# Designing a minibinder against an archaeal winged helix-turn-helix regulator

The target is a winged helix-turn-helix transcriptional regulator from Archaea.

Target sequence: MATSYKPDETLLLRYLGASPTLRIIDFFLDNPLSDYSKNEIARNLAMSRVTFFKYWKELEKSGALKVTRQIGRATMYQLDRKNEVVKQTIRLDMALARKTMAKAVEEYQKPVAMNPKGR

Starting binder sequence: EEEEEEEEEEEEEEREEEIEETEEDLKQFEEQLKEVEKQAAKSKGKVSKEQAKALKAMIEAVMQKFRAYLVAIQ

The two are predicted to dock like this:
């Protein structure tokens, strides 16, 4: 796999850039109540192990991650929602989702005579 | 101690405001979902009904995202 799955499809990544750090965060945001091992996340993102662990360490240092459980040798993680940067990132993601939905609803509800496509 | 208590009270007020905002958003999304379904029921075109189906799925996905956030901050 030459690129990660959906690196440029979310508004979060488009707005802030599809850096490895944000691709990892965006993965958690797509599954907000689930926890994952490092290996699961790296595989889902199709990110090289060297790149993944480099940016994972930066996320750990920033306090953005919390351990949820240990299963044998596997450590499971979620974003630490008590971390203020994580909180604000989630709020931004929600704001982008709200904007996209509102625009789509507005387009569906427009009268035919006022369809933007028809001008 | 009084400064610490003021900070905790301000943080709790901000959290409560965020909860209220999120709940209001969910209520609005539910109303929008009902309105889309109502308009789709009146629609005569197959394309318009397919568009409503896709839009309903999008609204439901956004609602699920907001519900998850609401659980996380409570």
């Amino acid at each position: 796999m030459a690129t990660s799955y959906k690196p440029d499809e979310t508004l979060l990544l488009r707005y802030l850039g599809a850096s490895p750090t944000l691709r990892i965060i965006d993965f958690f945001l797509d599954n907000p109540l689930s926890d994952y091992s490092k290996n699961e996340i790296a595989r889902n993102l199709a990110m090289s192990r060297v790149t993944f662990f480099k940016y994972w360490k930066e996320l750990e240092k920033s306090g953005a991650l919390k351990v949820t459980r240990q299963i044998g040798r596997a450590t499971m993680y979620q974003l630490d929602r008590k971390n203020e940067v994580v909180k604000q990132t989630i709020r931004l993601d929600m704001a982008l989702a709200r904007k996209t939905m509102a625009k789509a609803v507005e387009e569906y509800q427009k009268p035919v005579a006022m369809n933007p496509k028809g001008r | 101690e009084e400064e610490e208590e003021e900070e905790e009270e301000e943080e709790e007020e901000e959290r409560e405001e965020e909860i209220e905002e999120t709940e209001e958003d969910l209520k609005q999304f539910e109303e929008q979902l009902k309105e889309v379904e109502k308009q789709a029921a009146k629609s005569k075109g197959k394309v318009s009904k397919e568009q409503a189906k896709a839009l309903k799925a999008m609204i439901e996905a956004v609602m699920q995202k907001f519900r998850a956030y609401l659980v996380a901050i409570q």

All structures here are modelled, and every effect on binding is a prediction drawn from them rather than a measurement.

## The binder's second helix

With I59A and F66D in place, the binder is predicted to bind far worse than its parent, the starting design. In the parent, I59 rests against the target's M101 and F66 against its M94 and R98. The variant cannot be placed reliably, but shrinking one hydrophobic side chain and swapping another for a charged one probably weakens the nonpolar centre of the interface.

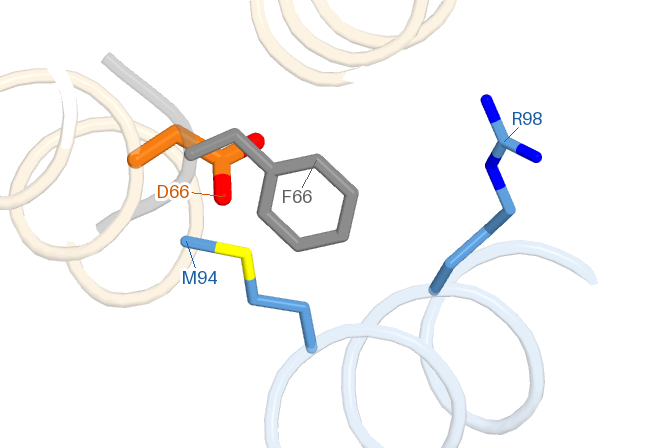
F66D beside the target's M94 and R98, with the old side chain in gray, the new one in orange and target residues in blue. The close-ups each come from a single predicted structure, whose polar contacts are dashed; the text goes by what most predictions agree on, which may be fewer bonds.

The next trial, K65Y with F66L, greatly hurts predicted binding. Tyrosine cannot reproduce the salt bridge from K65 to the target's D93, and leucine offers less surface than F66 presents to the target's M94 and R98. No dependable binding arrangement emerges, so these explanations rest on the parent's structure.

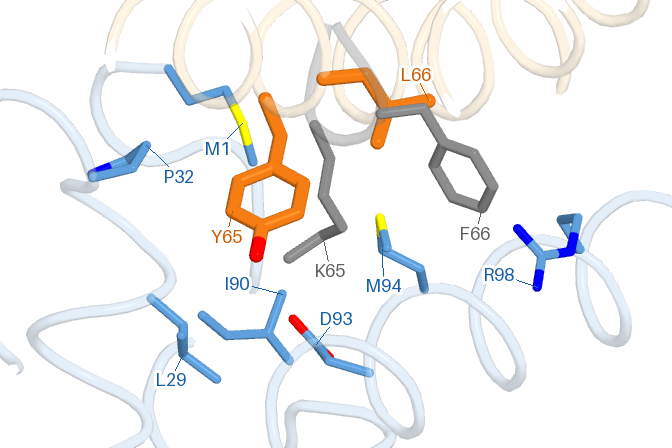
K65Y and F66L among target residues including D93, M94 and R98.

Modelled engagement of the target by the E18P and K65I variant wanes sharply. The salt bridges from E18, on the first helix, to the target's R91 and from K65 to its D93 both disappear, and neither replacement keeps a consistent contact. Proline may also disturb the helix.

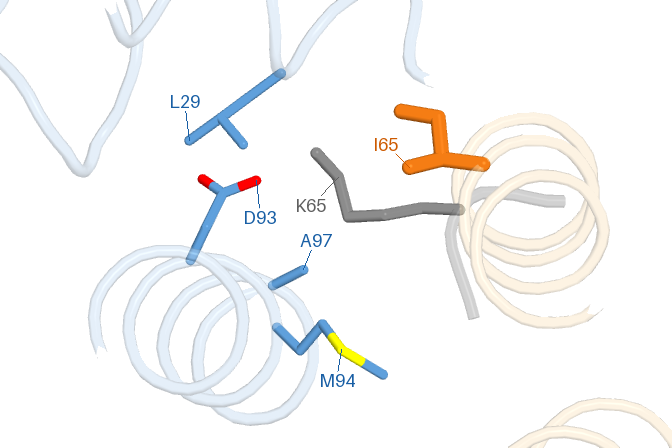
K65I near the target's L29, D93, M94 and A97.

Together, Q51W and K65W are expected to make the binder bind far worse. The parent's Q51 lies against the target's Y108, while K65 again gives up the charge that pairs with the target's D93. The variant's position is too uncertain to show what either tryptophan does.

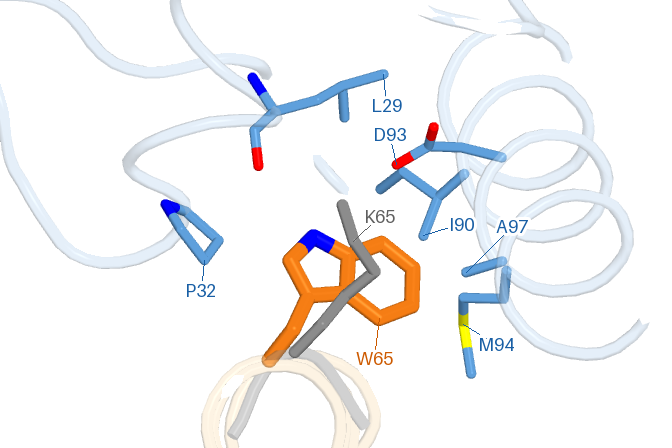
K65W, laid onto the parent's pose, near the target's L29, P32, I90 and D93.

Where M58I and I59F are made, predicted affinity slips. M58 contacts the target's A104, whereas I58 only grazes its T100 and M101. F59 keeps the target's M101 and adds V105, but the binder's Q51 and A52 lose the target's Y108, and its L55 loses V105. The reshaped surface may keep the helix from lying flush.

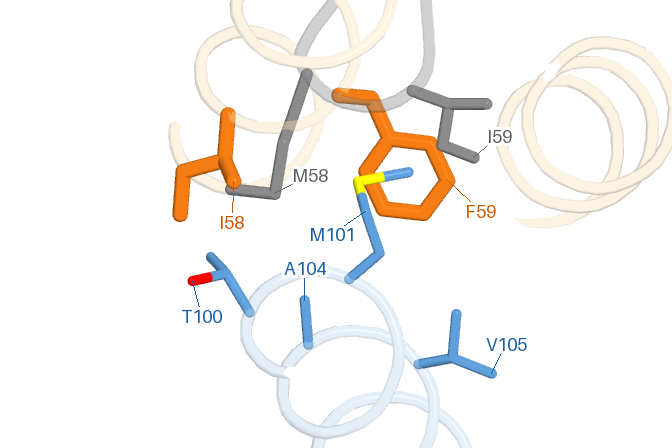
M58I and I59F with the target's T100, M101, A104 and V105.

Introduced into the parent, Q51W and I59M greatly loosen modelled binding. W51 keeps the target's Y108 and reaches its E107 and N115, while M59 adds the target's V105 to M101. These broader contacts do not explain the decline.

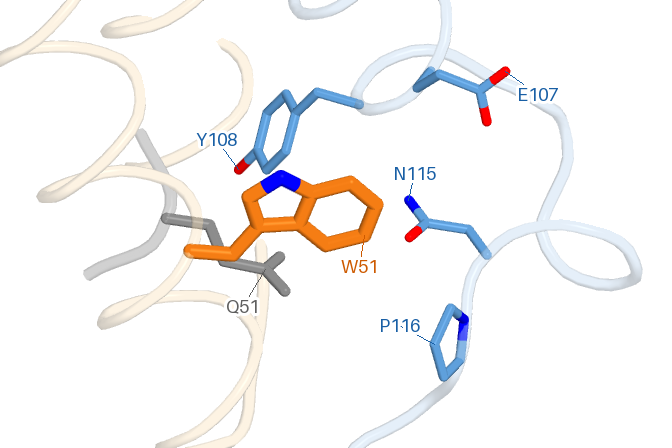
Q51W beside the target's E107, Y108, N115 and P116.

## The first helix and its neighbours

With F29V and L55D in place, the binder is expected to bind far worse. V29 keeps the target's M101 but loses R98. D55 hydrogen-bonds to the target's Y108 yet gives up leucine's contacts with A104 and V105, a nonpolar patch that probably suits a carboxylate poorly. The binder shifts, drawing its Q51, A52 and M58 away from their partners despite new contacts from its Q32 and V47.

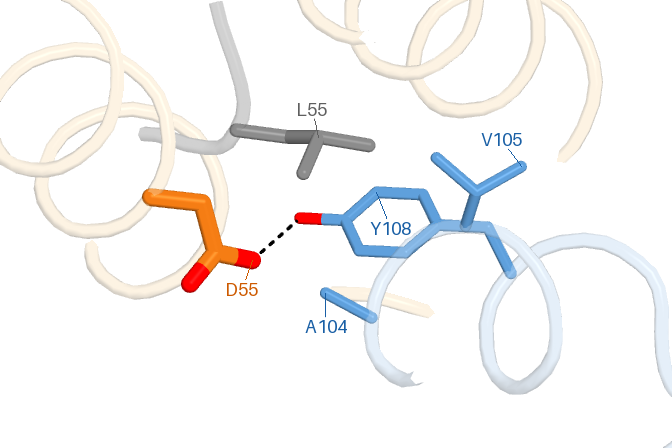
L55D with the target's A104, V105 and Y108.

Pairing F29L with Q39E hurts predicted binding. E39 touches the target's Y108 as glutamine does, while L29 keeps the target's M101 but loses R98. As with valine, the missing aromatic ring may matter, although the added negative charge could contribute.

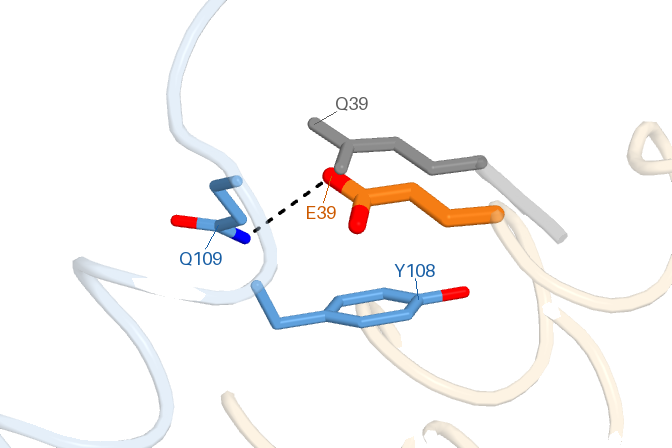
Q39E beside the target's Y108 and Q109.

For the E18P and E35R variant, computed engagement of the target weakens. Position 35 only brushes the target's Q109 with either side chain, whereas proline again removes the salt bridge to the target's R91. The binder moves, and new contacts from its D25 and Q32 apparently do not compensate.

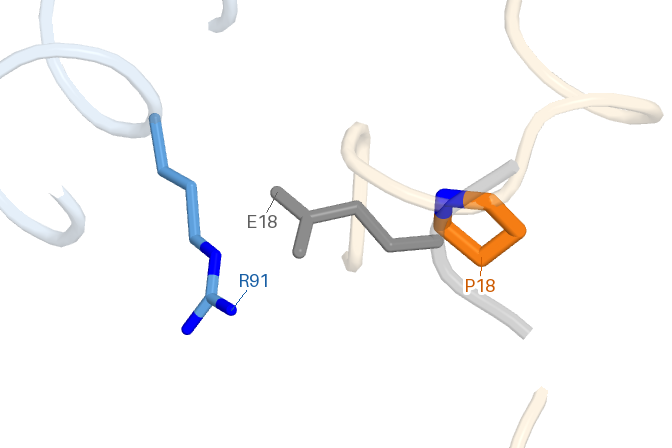
E18P near the target's R91.

Q32V and F66M make the binder bind far worse in the prediction, with no reliable placement on the target. The parent's Q32 only skims the target's M101 and V105, so suspicion falls more on position 66. Flexible methionine may be a poor substitute for a flat ring against the target's M94 and R98.

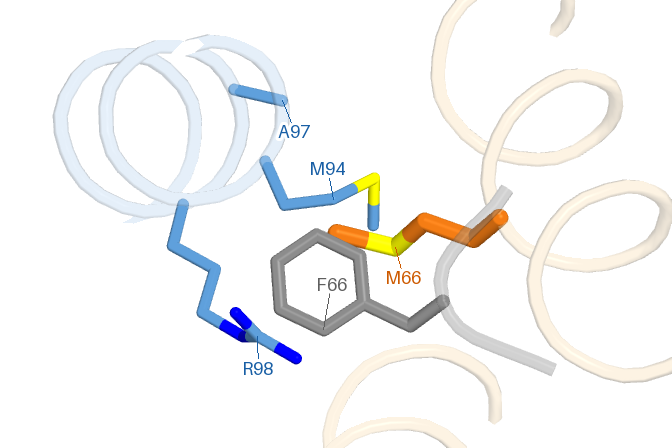
F66M with the target's M94, A97 and R98.

## The second helix from position 55 onward

Where M58L and K65R are made, predicted affinity climbs. L58 exchanges the target's A104 for L11 and T100. R65 keeps the salt bridge to the target's D93, adds bridges to D26 and D30, and lies against L29. Arginine's broad charged group seems well suited to this acidic cluster, although the trial does not separate the two substitutions.

Elsewhere, the binder's E21 and D25 gain contacts with the target's R98, and its T22 with M94, while its F29 loses R98 and its A68 loses L33. This variant becomes the parent.

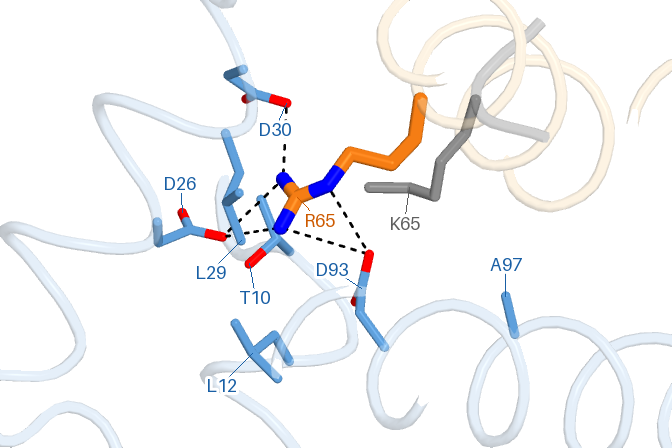
K65R among target residues including D26, L29, D30 and D93.

Added to this parent, V36I and A72D loosen modelled binding. Position 36 keeps its contact with the target's Y108, and D72 forms a salt bridge with the target's R81, which alanine merely touches. However, the binder's Y69 loses the target's L29 and D93, including a hydrogen bond to the latter, which may outweigh the new charge pair.

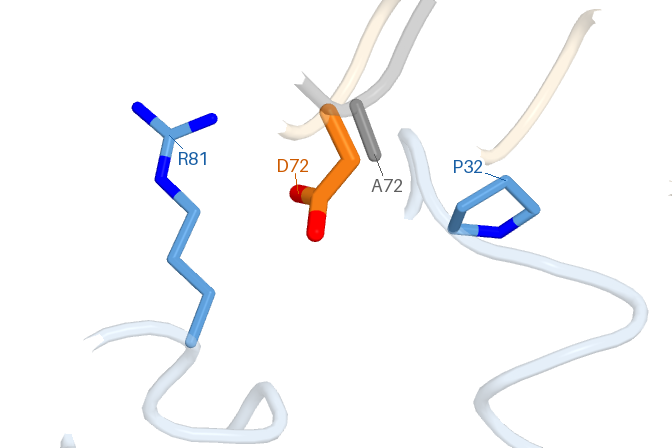
A72D beside the target's P32 and R81.

With F66L and V71I in place, predicted binding is far worse. I71 meets the target's L33 just as valine does. In this parent F66 spans the target's M94 and A97, but leucine reaches only M94, and the binder's Y69 again loses the target's L29 and D93. The ring may help to seat this stretch of helix.

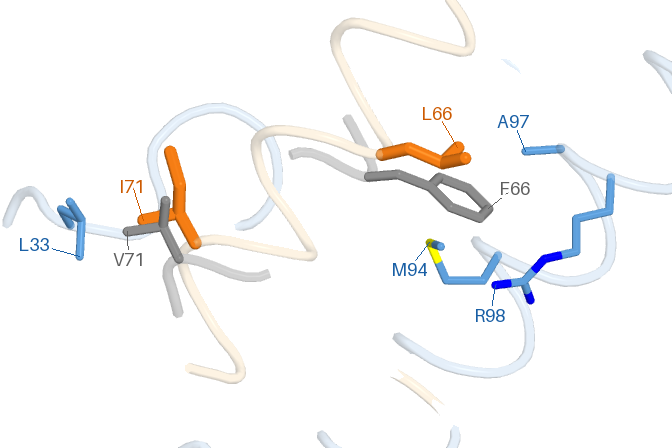
F66L and V71I with the target's L33, M94, A97 and R98.

A40G with A72L leaves predicted binding about the same, and the parent is retained. Position 40 stays at the fringe of the target's Y108, while L72 trades the target's R81 for L29 and P32. The binder's V71 also gains the target's P32, but its R15 approaches the like-charged R81, so gains and costs may cancel.

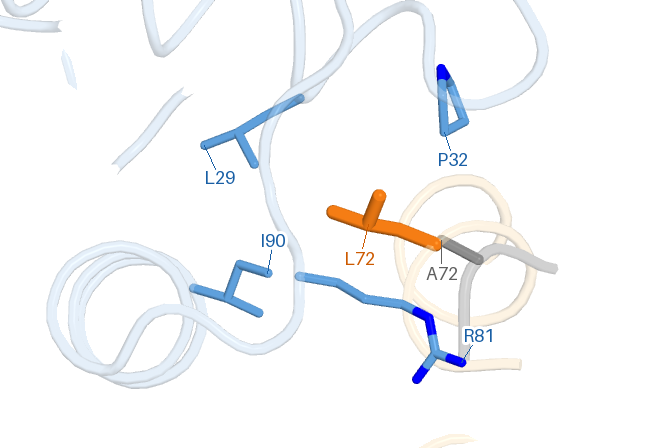
A72L among the target's L29, P32, R81 and I90.

Modelled engagement by the L55M and R65H variant falls steeply. M55 preserves leucine's contacts with the target's A104, V105 and Y108. Histidine, shorter than arginine and mostly uncharged, replaces the salt bridges with a hydrogen bond to the target's D93, making it the likelier cause. The binder's T22 and V62 also lose contacts, and its E21 switches from the target's R98 to R91.

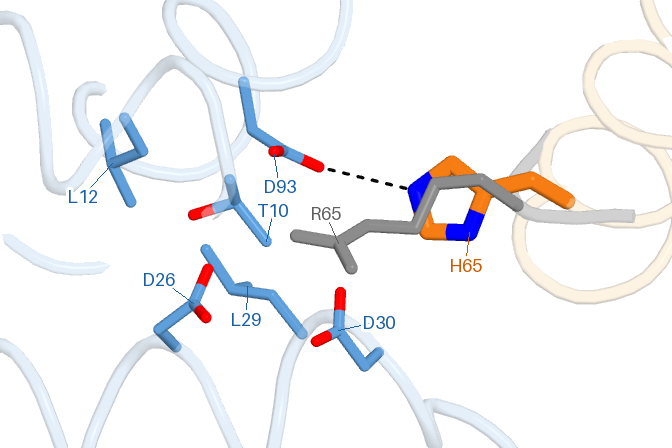
R65H near target residues including D26, D30 and D93.

Q32D and R65T are expected to make the binder bind far worse. D32 still touches the target's V105, but T65 forms no salt bridge and only grazes the target's L29 and P32. The binder's Y69 also loses packing, and a new hydrogen bond from its S48 to the target's Y108 seems little recompense for leaving the acidic cluster unpaired.

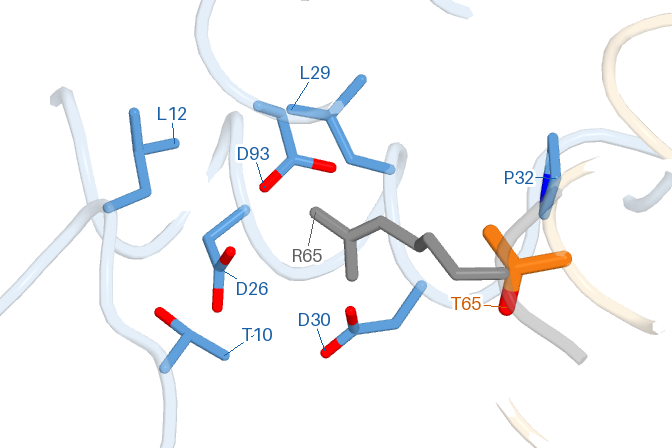
R65T near target residues including D26, L29, D30, P32 and D93.

## Around the target's R91 to R98, and beyond

Where E18I and F66L are made, computed affinity drops sharply. I18 exchanges the salt bridge to the target's R91 for contact with its M94, and L66 again loses the target's A97. F66L accompanies a large decline with each partner substitution, which implicates it without isolating it.

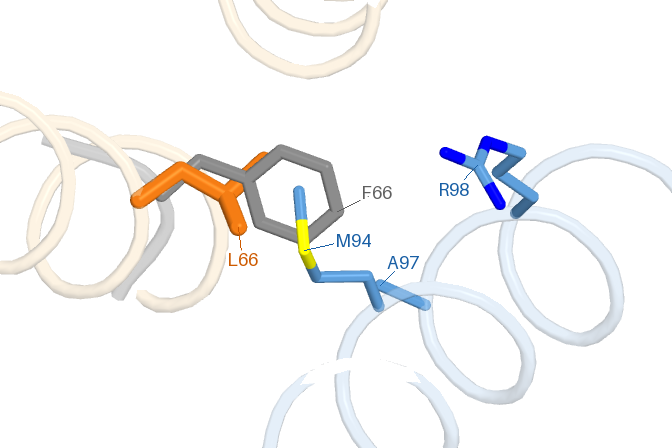
F66L beside the target's M94, A97 and R98.

Introduced into the parent, E21R and I73F tighten predicted binding, and both are carried forward. I73 has no consistent partner, whereas F73 lies against the target's I90 and M94. R21 rests against the target's R98, replacing a salt bridge with an encounter between like charges, and the binder's A72 loses its packing against the target's R81. The added hydrophobic contact is the more plausible source of the gain, though neither substitution is tested alone.

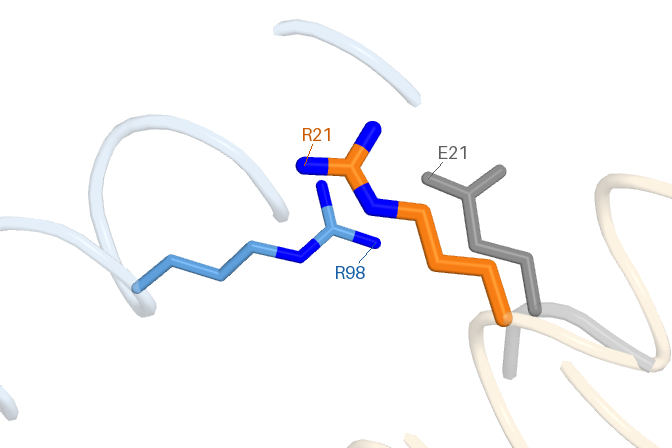
E21R beside the target's R98.

With Q51R and R65K in place, the binder is predicted to bind worse than this new parent. R51 hydrogen-bonds to the target's backbone at E107, Y108 and K110 and touches its V112. K65 keeps salt bridges to the target's D30 and D93 but loses D26 and L29, while the binder's L58, Y69 and A72 each lose packing. Positive charge alone may therefore not replace arginine's reach.

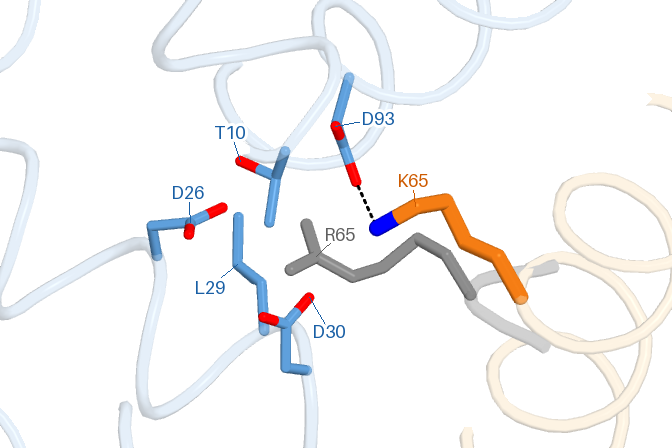
R65K with target residues including D26, L29, D30 and D93.

## What the target asks of a binder

The best design carries E21R, M58L, K65R and I73F, and is predicted to bind far better than the start, with a confidently modelled interface.

Final binder sequence: EEEEEEEEEEEEEEREEEIERTEEDLKQFEEQLKEVEKQAAKSKGKVSKEQAKALKALIEAVMQRFRAYLVAFQ

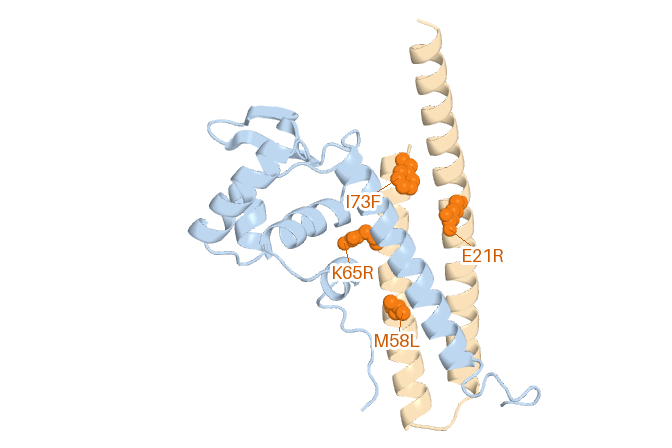
The final complex, with the target in pale blue, the binder in pale orange and side chains that differ from the start as orange spheres.

Because every trial changes a pair of residues, preferences at single positions are inferences. The predictions favor a continuous hydrophobic face along the target's helix from I90 to Y108. The binder's F73, Y69 and F66 supply aromatic rings around the target's I90, M94 and A97, with Y69 also hydrogen-bonding to D93. Its F29, L58, I59 and V62 surround the target's M101, and its L55 covers A104, V105 and Y108.

Beside this face, the predictions favor arginine at binder position 65, paired with the target's D26, D30 and D93. They also favor keeping E18 opposite the target's R91, and the binder's D25 retains a salt bridge to R98 throughout the successive parents.

The changes to avoid are removing the charge at binder position 65, replacing the rings at 29 or 66, placing an acid at 55 and putting proline at 18. Larger side chains at 51 and 59 add contacts without improving predicted binding, and new contacts near 72 appear of little value if they displace the binder's Y69.